Designing a minibinder against a cupin barrel

A tryptophan, set in a strand and accompanied by loops bearing histidines and charged residues, marks this site on the Cupin 2 conserved barrel domain-containing protein from Streptophyta. The structures and binding effects described here are predicted by computer, not measured in experiments.

Target sequence: MASSDGKSDQQPENFRYYQIYASEDGTTHFKSCQMHGFELKKYAEDSQYQRSDFGGETTKLVFTELAPGLEQDLHCCPEVQFVVTLSGSWYVKTSDGTKHTFNPGDVLFQDNTKTSPASNKPQHYSGVVGDKPCQQMIVQISRTPEVDNPNPF

Starting binder, 69 residues: SIEEELIDYLKEAVKKDLGYEFTEEEVQRVGKNVEIQYKLPGDDEKIAKFLENFKKMTPEEQEAALFLQ

Backbone model:
């Protein structure tokens, strides 16, 4: 299915992800996003909408568990990455003052790393919500971090 | 105490190796987070083992051990 007819113009309408991004001055922000850029691809005997290009290669796959009670002061995201919450809940508080809680099924994209081109280090707070551990799958990618680019996908 | 050695080492590491300028209160919270994450409270042997292993880590490994997402 390499055709770009009417089917290739359709996108999943409810493919939500979340984003932590930096403005040029290093302030971090939160955005609720809708993923686009899917291509209709033949997969096995049927077709699927797929998006696989995120501007870099996968560099690391990590599964991790965060203990209840963690409350971390301002720090940078360690790498450009997707964080998928699998169990429990955690939060990020961006330096603009917005706080968001991530629950199972939520996908977060973040590129506020130490190598960001922002004028100041783009930092956030984070921690675990509630008394249960938070389990996550993390996919780190070699994408170059950016500023002022909300909803990049 | 071994807990005090951990906190002193973390204070130096976050500044020197990782480039964070933390207050005393913030360093104490880094120590608390480490103890919670790695299940160290009340166990001097575990604290000593963590500190020994942490000293052998690269700065990248140390940052991953101290800070989450």
């Amino acid at each position: 299915m390499a055709s770009s007819d009417g089917k290739s113009d359709q996108q999943p309408e409810n493919f939500r992800y979340y984003q932590i991004y930096a403005s040029e001055d290093g302030t971090t922000h939160f955005k609720s996003c809708q993923m686009h850029g899917f291509e209709l691809k033949k997969y096995a005997e049927d077709s699927q909408y797929q998006r696989s290009d995120f501007g870099g290669e996968t560099t690391k796959l990590v599964f991790t568990e965060l203990a209840p009670g963690l409350e971390q002061d301002l720090h940078c995201c360690p790498e450009v990455q997707f964080v998928v919450t699998l169990s429990g809940s955690w939060y990020v508080k961006t330096s603009d003052g917005t706080k968001h809680t991530f629950n199972p099924g939520d996908v977060l994209f973040q590129d506020n790393t130490k190598t960001s081109p922002a004028s100041n280090k783009p930092q956030h707070y984070s921690g675990v919500v509630g008394d249960k551990p938070c389990q996550q799958m993390i996919v780190q990618i070699s994408r170059t971090p950016e500023v002022d680019n909300p909803n990049p996908f | 105490s071994i807990e005090e050695e951990l906190i002193d080492y973390l204070k130096e590491a976050v500044k020197k190796d990782l480039g964070y300028e933390f207050t005393e209160e913030e360093v104490q919270r880094v120590g608390k987070n480490v103890e919670i994450q790695y299940k160290l409270p009340g166990d001097d042997e575990k604290i000593a083992k963590f500190l020994e292993n942490f000293k052998k880590m690269t700065p990248e490994e140390q940052e991953a051990a101290l800070f989450l997402q």

Each design is compared with the baseline, the best design so far. All replacements are in the binder.

1. Q: What does Glu26Gln + Glu35Leu + Asn53Asp do? Glu26, in helix 2, lies against the target's Asp73; the other two make no steady contact. A: The design ranks better and becomes the baseline. Gln26 still touches Asp73, and removing the repulsion between two acids plausibly helps, though the replacements are not tested separately.

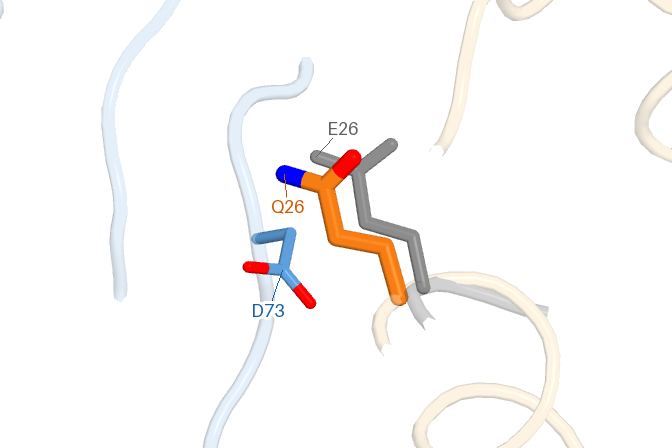
Glu26Gln beside target Asp73, with the old side chain gray, the new one orange and the target blue. The close-ups each come from a single predicted structure, whose polar contacts are dashed; the description keeps to bonds found in a majority of the models.

2. Q: How does Gln26Leu + Gln37Tyr + Glu63Ile fare? On the target, Gln26 touches Asp73, Gln37 hydrogen-bonds to the Glu65 and Ala67 backbone, and Glu63, in helix 4, forms a salt bridge with Lys114. A: It ranks far worse, with no reliable binding arrangement. Putting greasier side chains against polar partners may be the cause.

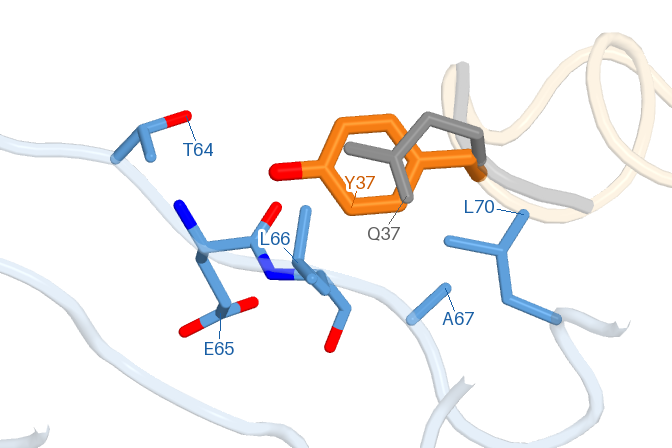
Gln37Tyr laid onto the earlier pose, near target Glu65, Leu66 and Ala67.

3. Q: What follows from Arg29Ile + Leu66Met + Leu68Gly? Arg29 pairs with target Asp73, binder Leu66 grazes target Gln72, and Leu68, in the C-terminal tail, rests on target Leu66. A: A large predicted loss, and the binder's placement becomes uncertain. Giving up both a salt bridge and a hydrophobic contact could explain it.

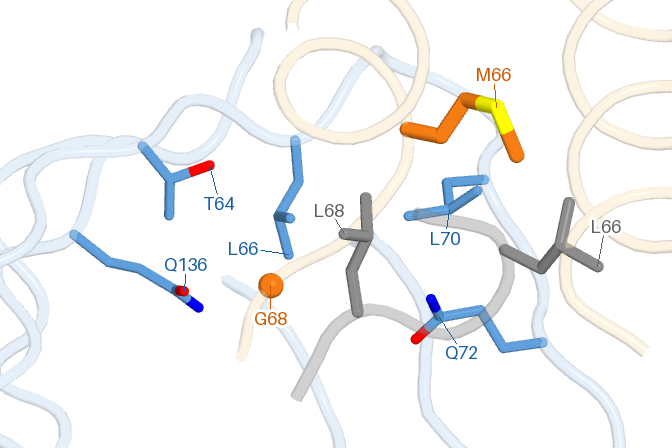
Leu68Gly and Leu66Met near target Thr64, Leu66 and Gln72.

4. Q: Consider Gln26Ala + Lys32Tyr + Ile36Leu, all in helix 2. Gln26 meets target Asp73, while Lys32 brushes target Gly69 and Ile36 sits against it. What happens? A: Affinity is expected to fall sharply. No dependable complex emerges, so the responsible replacement is unclear.

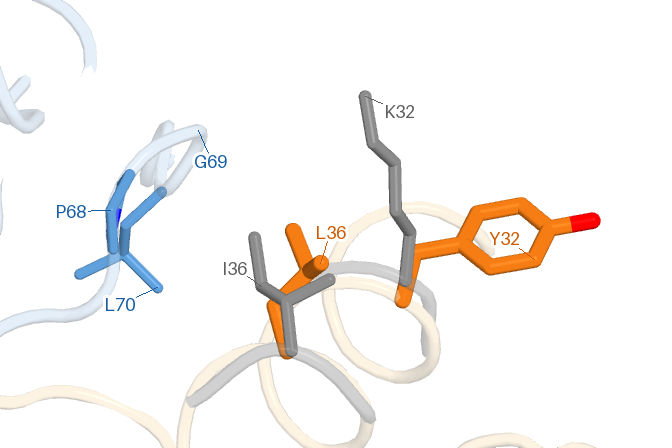
Ile36Leu and Lys32Tyr beside target Pro68, Gly69 and Leu70.

5. Q: What about Leu18Lys + Lys39Arg + Gln69Glu? Leu18 and Lys39 skim the target's Lys121 and Glu65, respectively. The terminal Gln69 nestles against target Trp90 and Ile138, hydrogen-bonding to Gln81 and Gln136. A: The design ranks far worse and cannot be placed confidently. Glutamate lacks the amide's hydrogen-bond donor, and its charge may suit this partly hydrophobic pocket poorly.

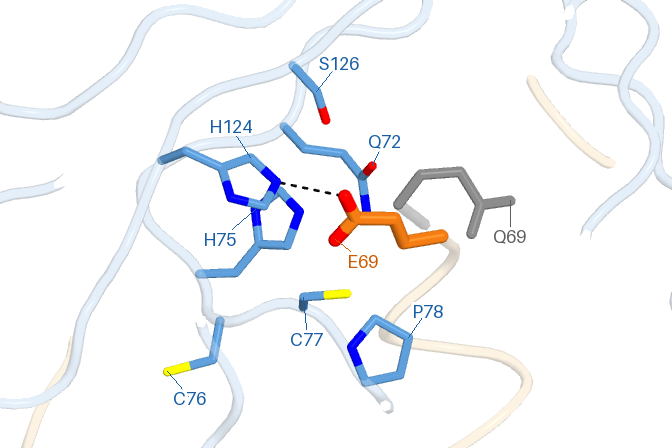
Gln69Glu with target Gln72, His75 and His124.

6. Q: How does Phe22Tyr + Gln26Tyr compare? Phe22, in the loop before helix 2, and Gln26 both touch target Asp73. A: The predicted loss is large. Tyr26 keeps that contact and hydrogen-bonds to the target's Leu74 backbone, but Tyr22 holds no steady contact. The two rings may compete for space.

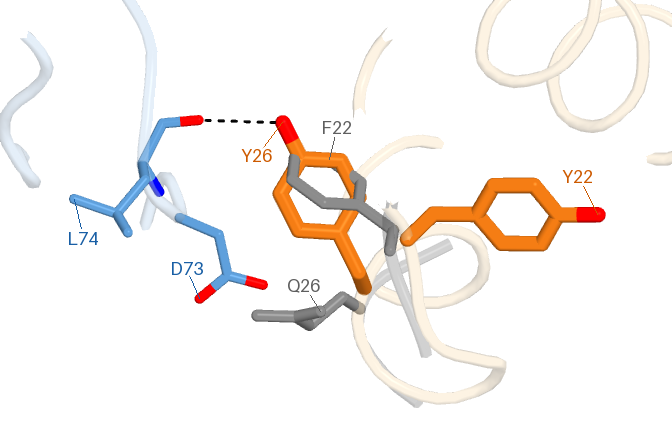
Gln26Tyr and Phe22Tyr near target Asp73 and Leu74.

7. Q: What comes of Leu18Glu + Glu63Arg + Phe67Met? On the target, Leu18 grazes Lys121, Glu63 pairs with Lys114, and Phe67, in the tail, leans on His75. A: It ranks far worse, without a trustworthy pose. Arg63 would face another positive charge, one plausible contributor.

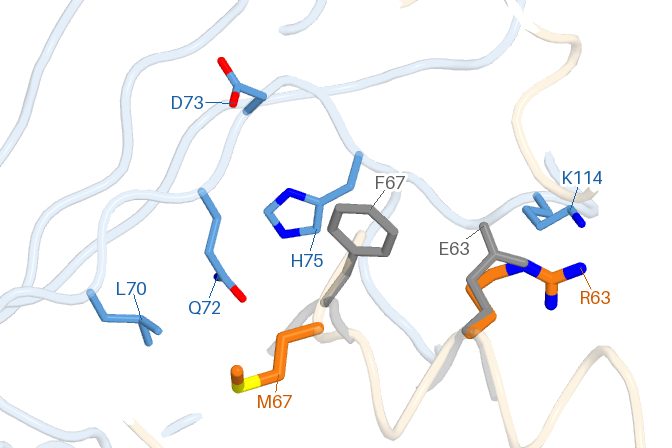
Phe67Met and Glu63Arg laid onto the earlier pose, near target His75 and Lys114.

8. Q: What is the effect of Glu63Tyr + Leu68Gly? Glu63 bridges to target Lys114, and Leu68 covers target Leu66. A: It is expected to reduce affinity. Tyr63 lies against target Cys76, Pro78 and Lys114 and bonds to the Cys76 backbone, while Gly68 offers only a backbone bond to target Gln81. These apparently fail to repay the lost charge pair and leucine packing.

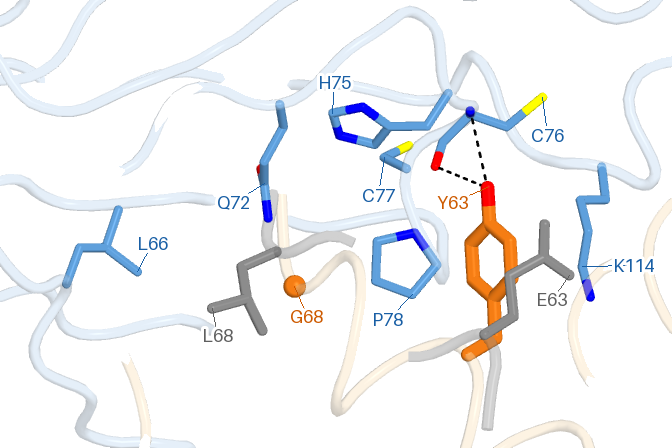
Leu68Gly and Glu63Tyr with target Leu66, Cys76, Pro78 and Lys114.

9. Q: Where does Lys39Arg + Glu63Gly land? Lys39, in a loop, hardly reaches target Glu65; Glu63 pairs with target Lys114. A: It ranks far worse. Arg39 gains a salt bridge to Glu65, but Gly63 loses touch with the target and the tail rearranges. The original bridge may be worth more, and glycine may also loosen helix 4.

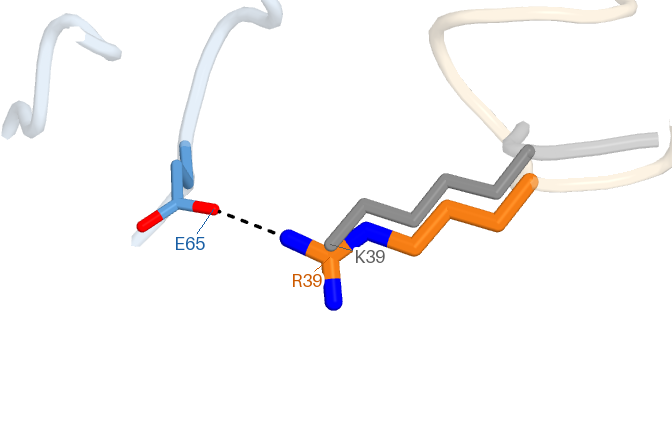
Lys39Arg beside target Glu65.

10. Q: What does Leu18Ile + Gln26Asn + Gln69Asp bring? Leu18 brushes target Lys121, Gln26 contacts target Asp73, and Gln69 occupies the target's Trp90 pocket. A: A large predicted loss, with no convincing placement. Both glutamines give way to shorter side chains that may not reach their partners, and the pocket is again offered an acid.

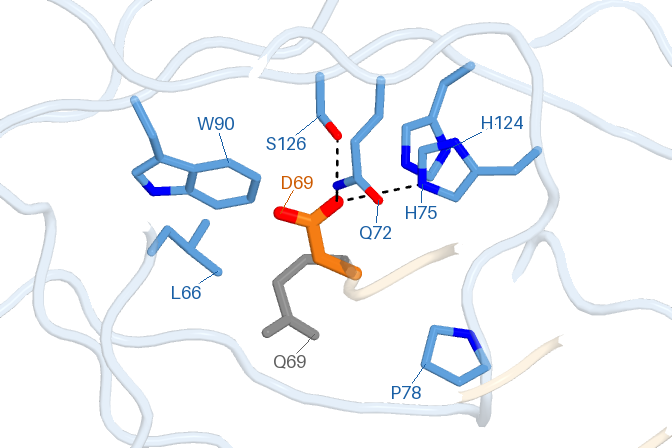
Gln69Asp with target His75, Trp90 and His124.

11. Q: How does Phe22Tyr + Pro41Glu perform? Phe22 rests on target Asp73; Pro41, in a loop, has no steady partner. A: It is expected to enhance affinity, and both replacements join the baseline. Tyr22 hydrogen-bonds to the target's Asp73 and Leu74 backbone, and binder Tyr20 regains a bond to the target's Cys76 backbone that was lost in design 1. The added hydroxyl probably helps when position 26 leaves it room, unlike in design 6, though Glu41 could contribute from outside the interface.

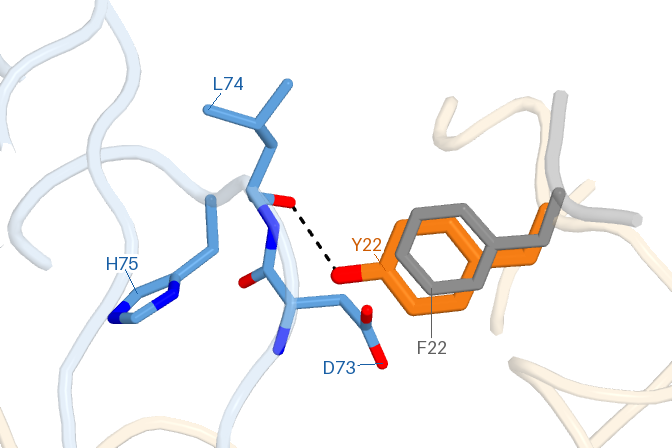
Phe22Tyr beside target Asp73, Leu74 and His75.

12. Q: What happens with Leu18Trp + Glu21Asp + Tyr38His? Leu18, in helix 1, now bonds through its backbone to target Lys114; the others lack steady contacts. A: A predicted gain, and all three are carried forward. Trp18 keeps the same bond. Elsewhere, Gln26 gains a hydrogen bond to target Asp73, Tyr22 settles on target Leu74, and Leu68 reaches target Ile138. The benefit may be indirect, since the replaced residues' own contacts do not explain it.

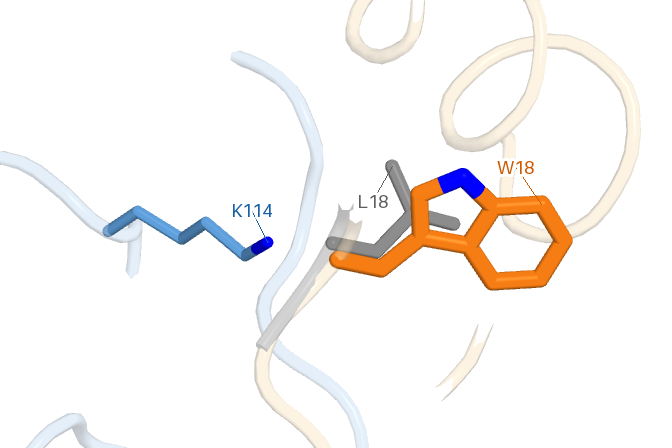
Leu18Trp beside target Lys114.

13. Q: What results from Tyr22Arg + Arg29Glu + Asn33Arg? On the target, Tyr22 holds Asp73 and Leu74, Arg29 pairs with Asp73, and Asn33 bonds to the Glu71 backbone. A: The design ranks far worse, and its position is unresolved. Glu29 would bring negative charge to an acidic loop just as two hydrogen-bonding residues are replaced, a likely costly combination.

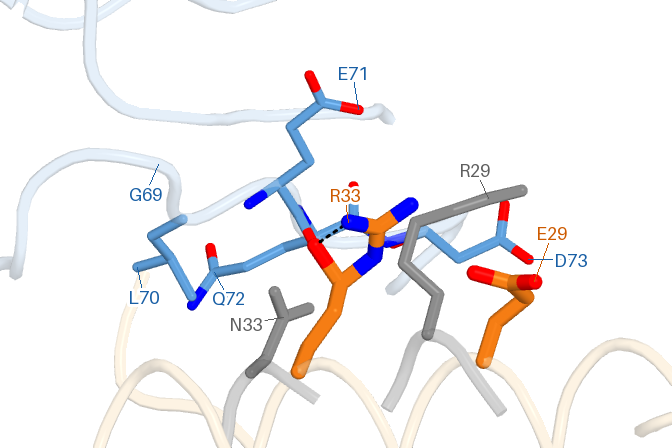
Asn33Arg and Arg29Glu along target Leu70, Glu71 and Asp73.

14. Q: How is Tyr20Phe + Phe67Leu judged? Tyr20, in a loop, touches target His75, Lys114 and Gln123 and bonds to the Cys76 backbone; Phe67 lies on target Gln72 and His75. A: It is expected to reduce affinity greatly. Phe20 retains only Lys114, and Leu67 shifts onto target Leu66. The missing hydroxyl and the missing ring may both matter.

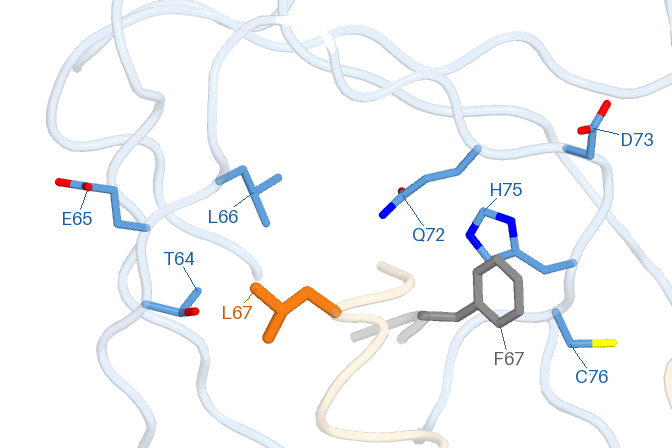
Phe67Leu near target Leu66, Gln72 and His75.

15. Q: What of Tyr20Leu + Arg29Glu + Phe67Ile? Tyr20 and Phe67 both contact target His75, and Arg29 bridges to target Asp73. A: It ranks far worse. Leu20 merely brushes target Gln123, though Ile67 keeps His75. Glu29 bonds to the Asp73 backbone but sits close to its charge. Repulsion and the loss of Tyr20's contacts are both likely costs.

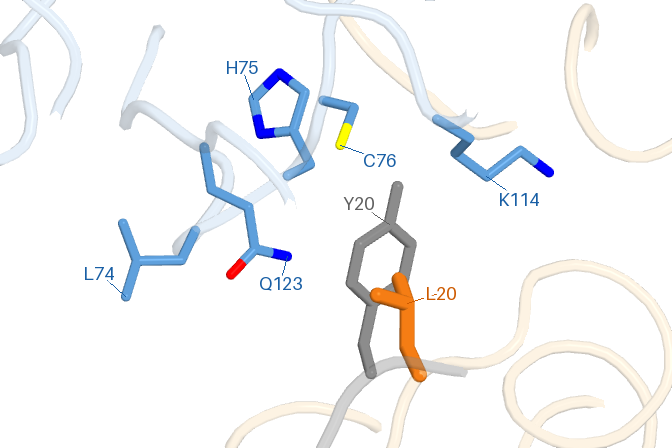
Tyr20Leu near target His75, Cys76, Lys114 and Gln123.

16. Q: What does Tyr20Met + Leu68Val yield? Tyr20 bonds to the target's Cys76 backbone, and Leu68 now lies against target Thr64 and Ile138. A: A large predicted loss. Met20 finds no steady partner, and Val68 moves to target Leu66. Methionine cannot supply the hydroxyl's bond, and valine may be too short to fill leucine's place.

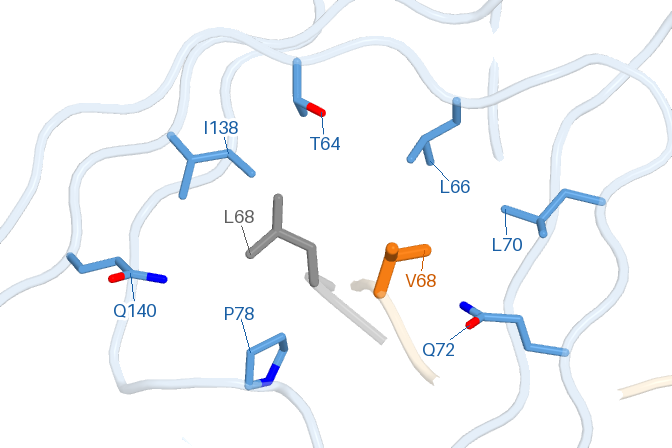
Leu68Val with target Thr64, Leu66 and Ile138.

17. Q: How does Tyr22Phe + Gln37Tyr + Leu68Ile turn out? Tyr22 bonds to the target backbone at Asp73 and Leu74, Gln37 does so at Glu65 and Ala67, and Leu68 meets target Thr64 and Ile138. A: It ranks far worse, with no credible pose. Losing the hydroxyl and amide that grip the backbone may be responsible, though isoleucine's different branching could also contribute.

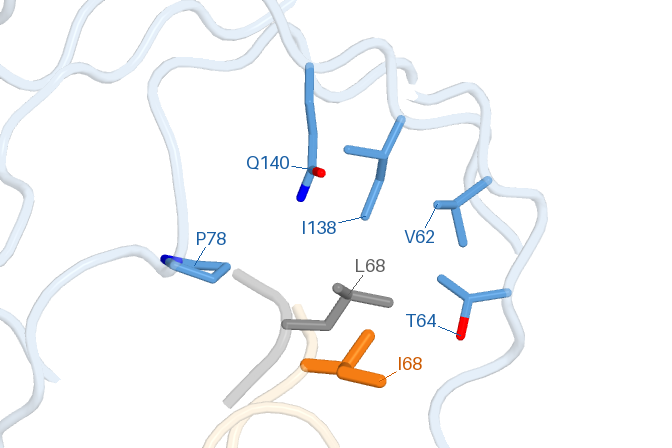
Leu68Ile near target Val62, Thr64 and Ile138.

18. Q: What does Trp18Leu + Ala64Asn change? Trp18's backbone bonds to target Lys114, and Ala64, in helix 4, grazes target Pro78. A: The design ranks worse. Leu18's backbone bonds to target Lys121 instead, Asn64 still only grazes Pro78, and Gln26 loses its hydrogen bond to target Asp73. Tryptophan may help position the binder, but Asn64 could equally be at fault.

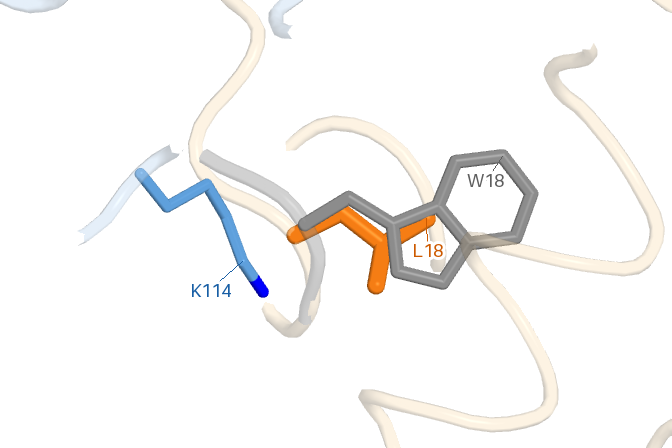
Trp18Leu beside target Lys114.

The best overall is design 12, which ranks far better than the start and has a confidently predicted interface. It carries Leu18Trp + Glu21Asp + Phe22Tyr + Glu26Gln + Glu35Leu + Tyr38His + Pro41Glu + Asn53Asp.

Final sequence: SIEEELIDYLKEAVKKDWGYDYTEEQVQRVGKNVLIQHKLEGDDEKIAKFLEDFKKMTPEEQEAALFLQ

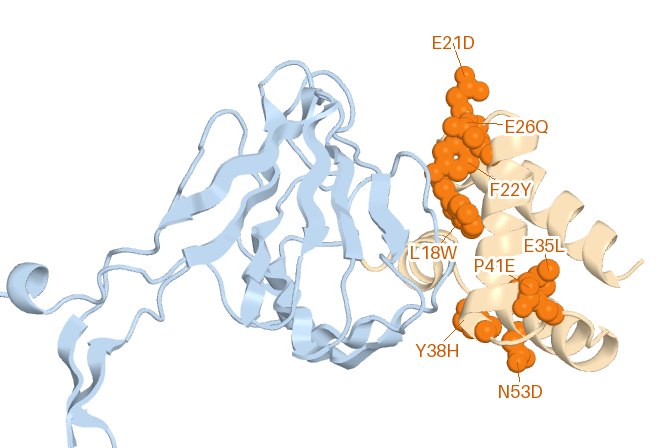
The final complex, with the target pale blue, the binder pale orange and side chains that differ from the start as orange spheres.

What does this target want? Because replacements come in groups, preferences at single positions are inferences. Along the target's loop from Glu71 to Cys76, the predictions favor tyrosines at binder positions 20 and 22 to bond with the backbone, and a neutral glutamine at 26 and a positive arginine at 29 to face Asp73. They favor keeping the amides of binder Asn33 and Gln37 for further backbone bonds, and an acid at 63 opposite target Lys114. Tryptophan at 18 is a more tentative preference.

In the tail, the predictions favor phenylalanine at 67 against target His75, leucine at 68 against target Thr64 and Ile138, and glutamine at 69 in the Trp90 pocket. They argue against acids facing Asp73 or entering that pocket, a bulky ring at 26 beside Tyr22, glycine at 63 or 68, and trading the backbone-binding hydroxyls and amides for purely hydrophobic side chains.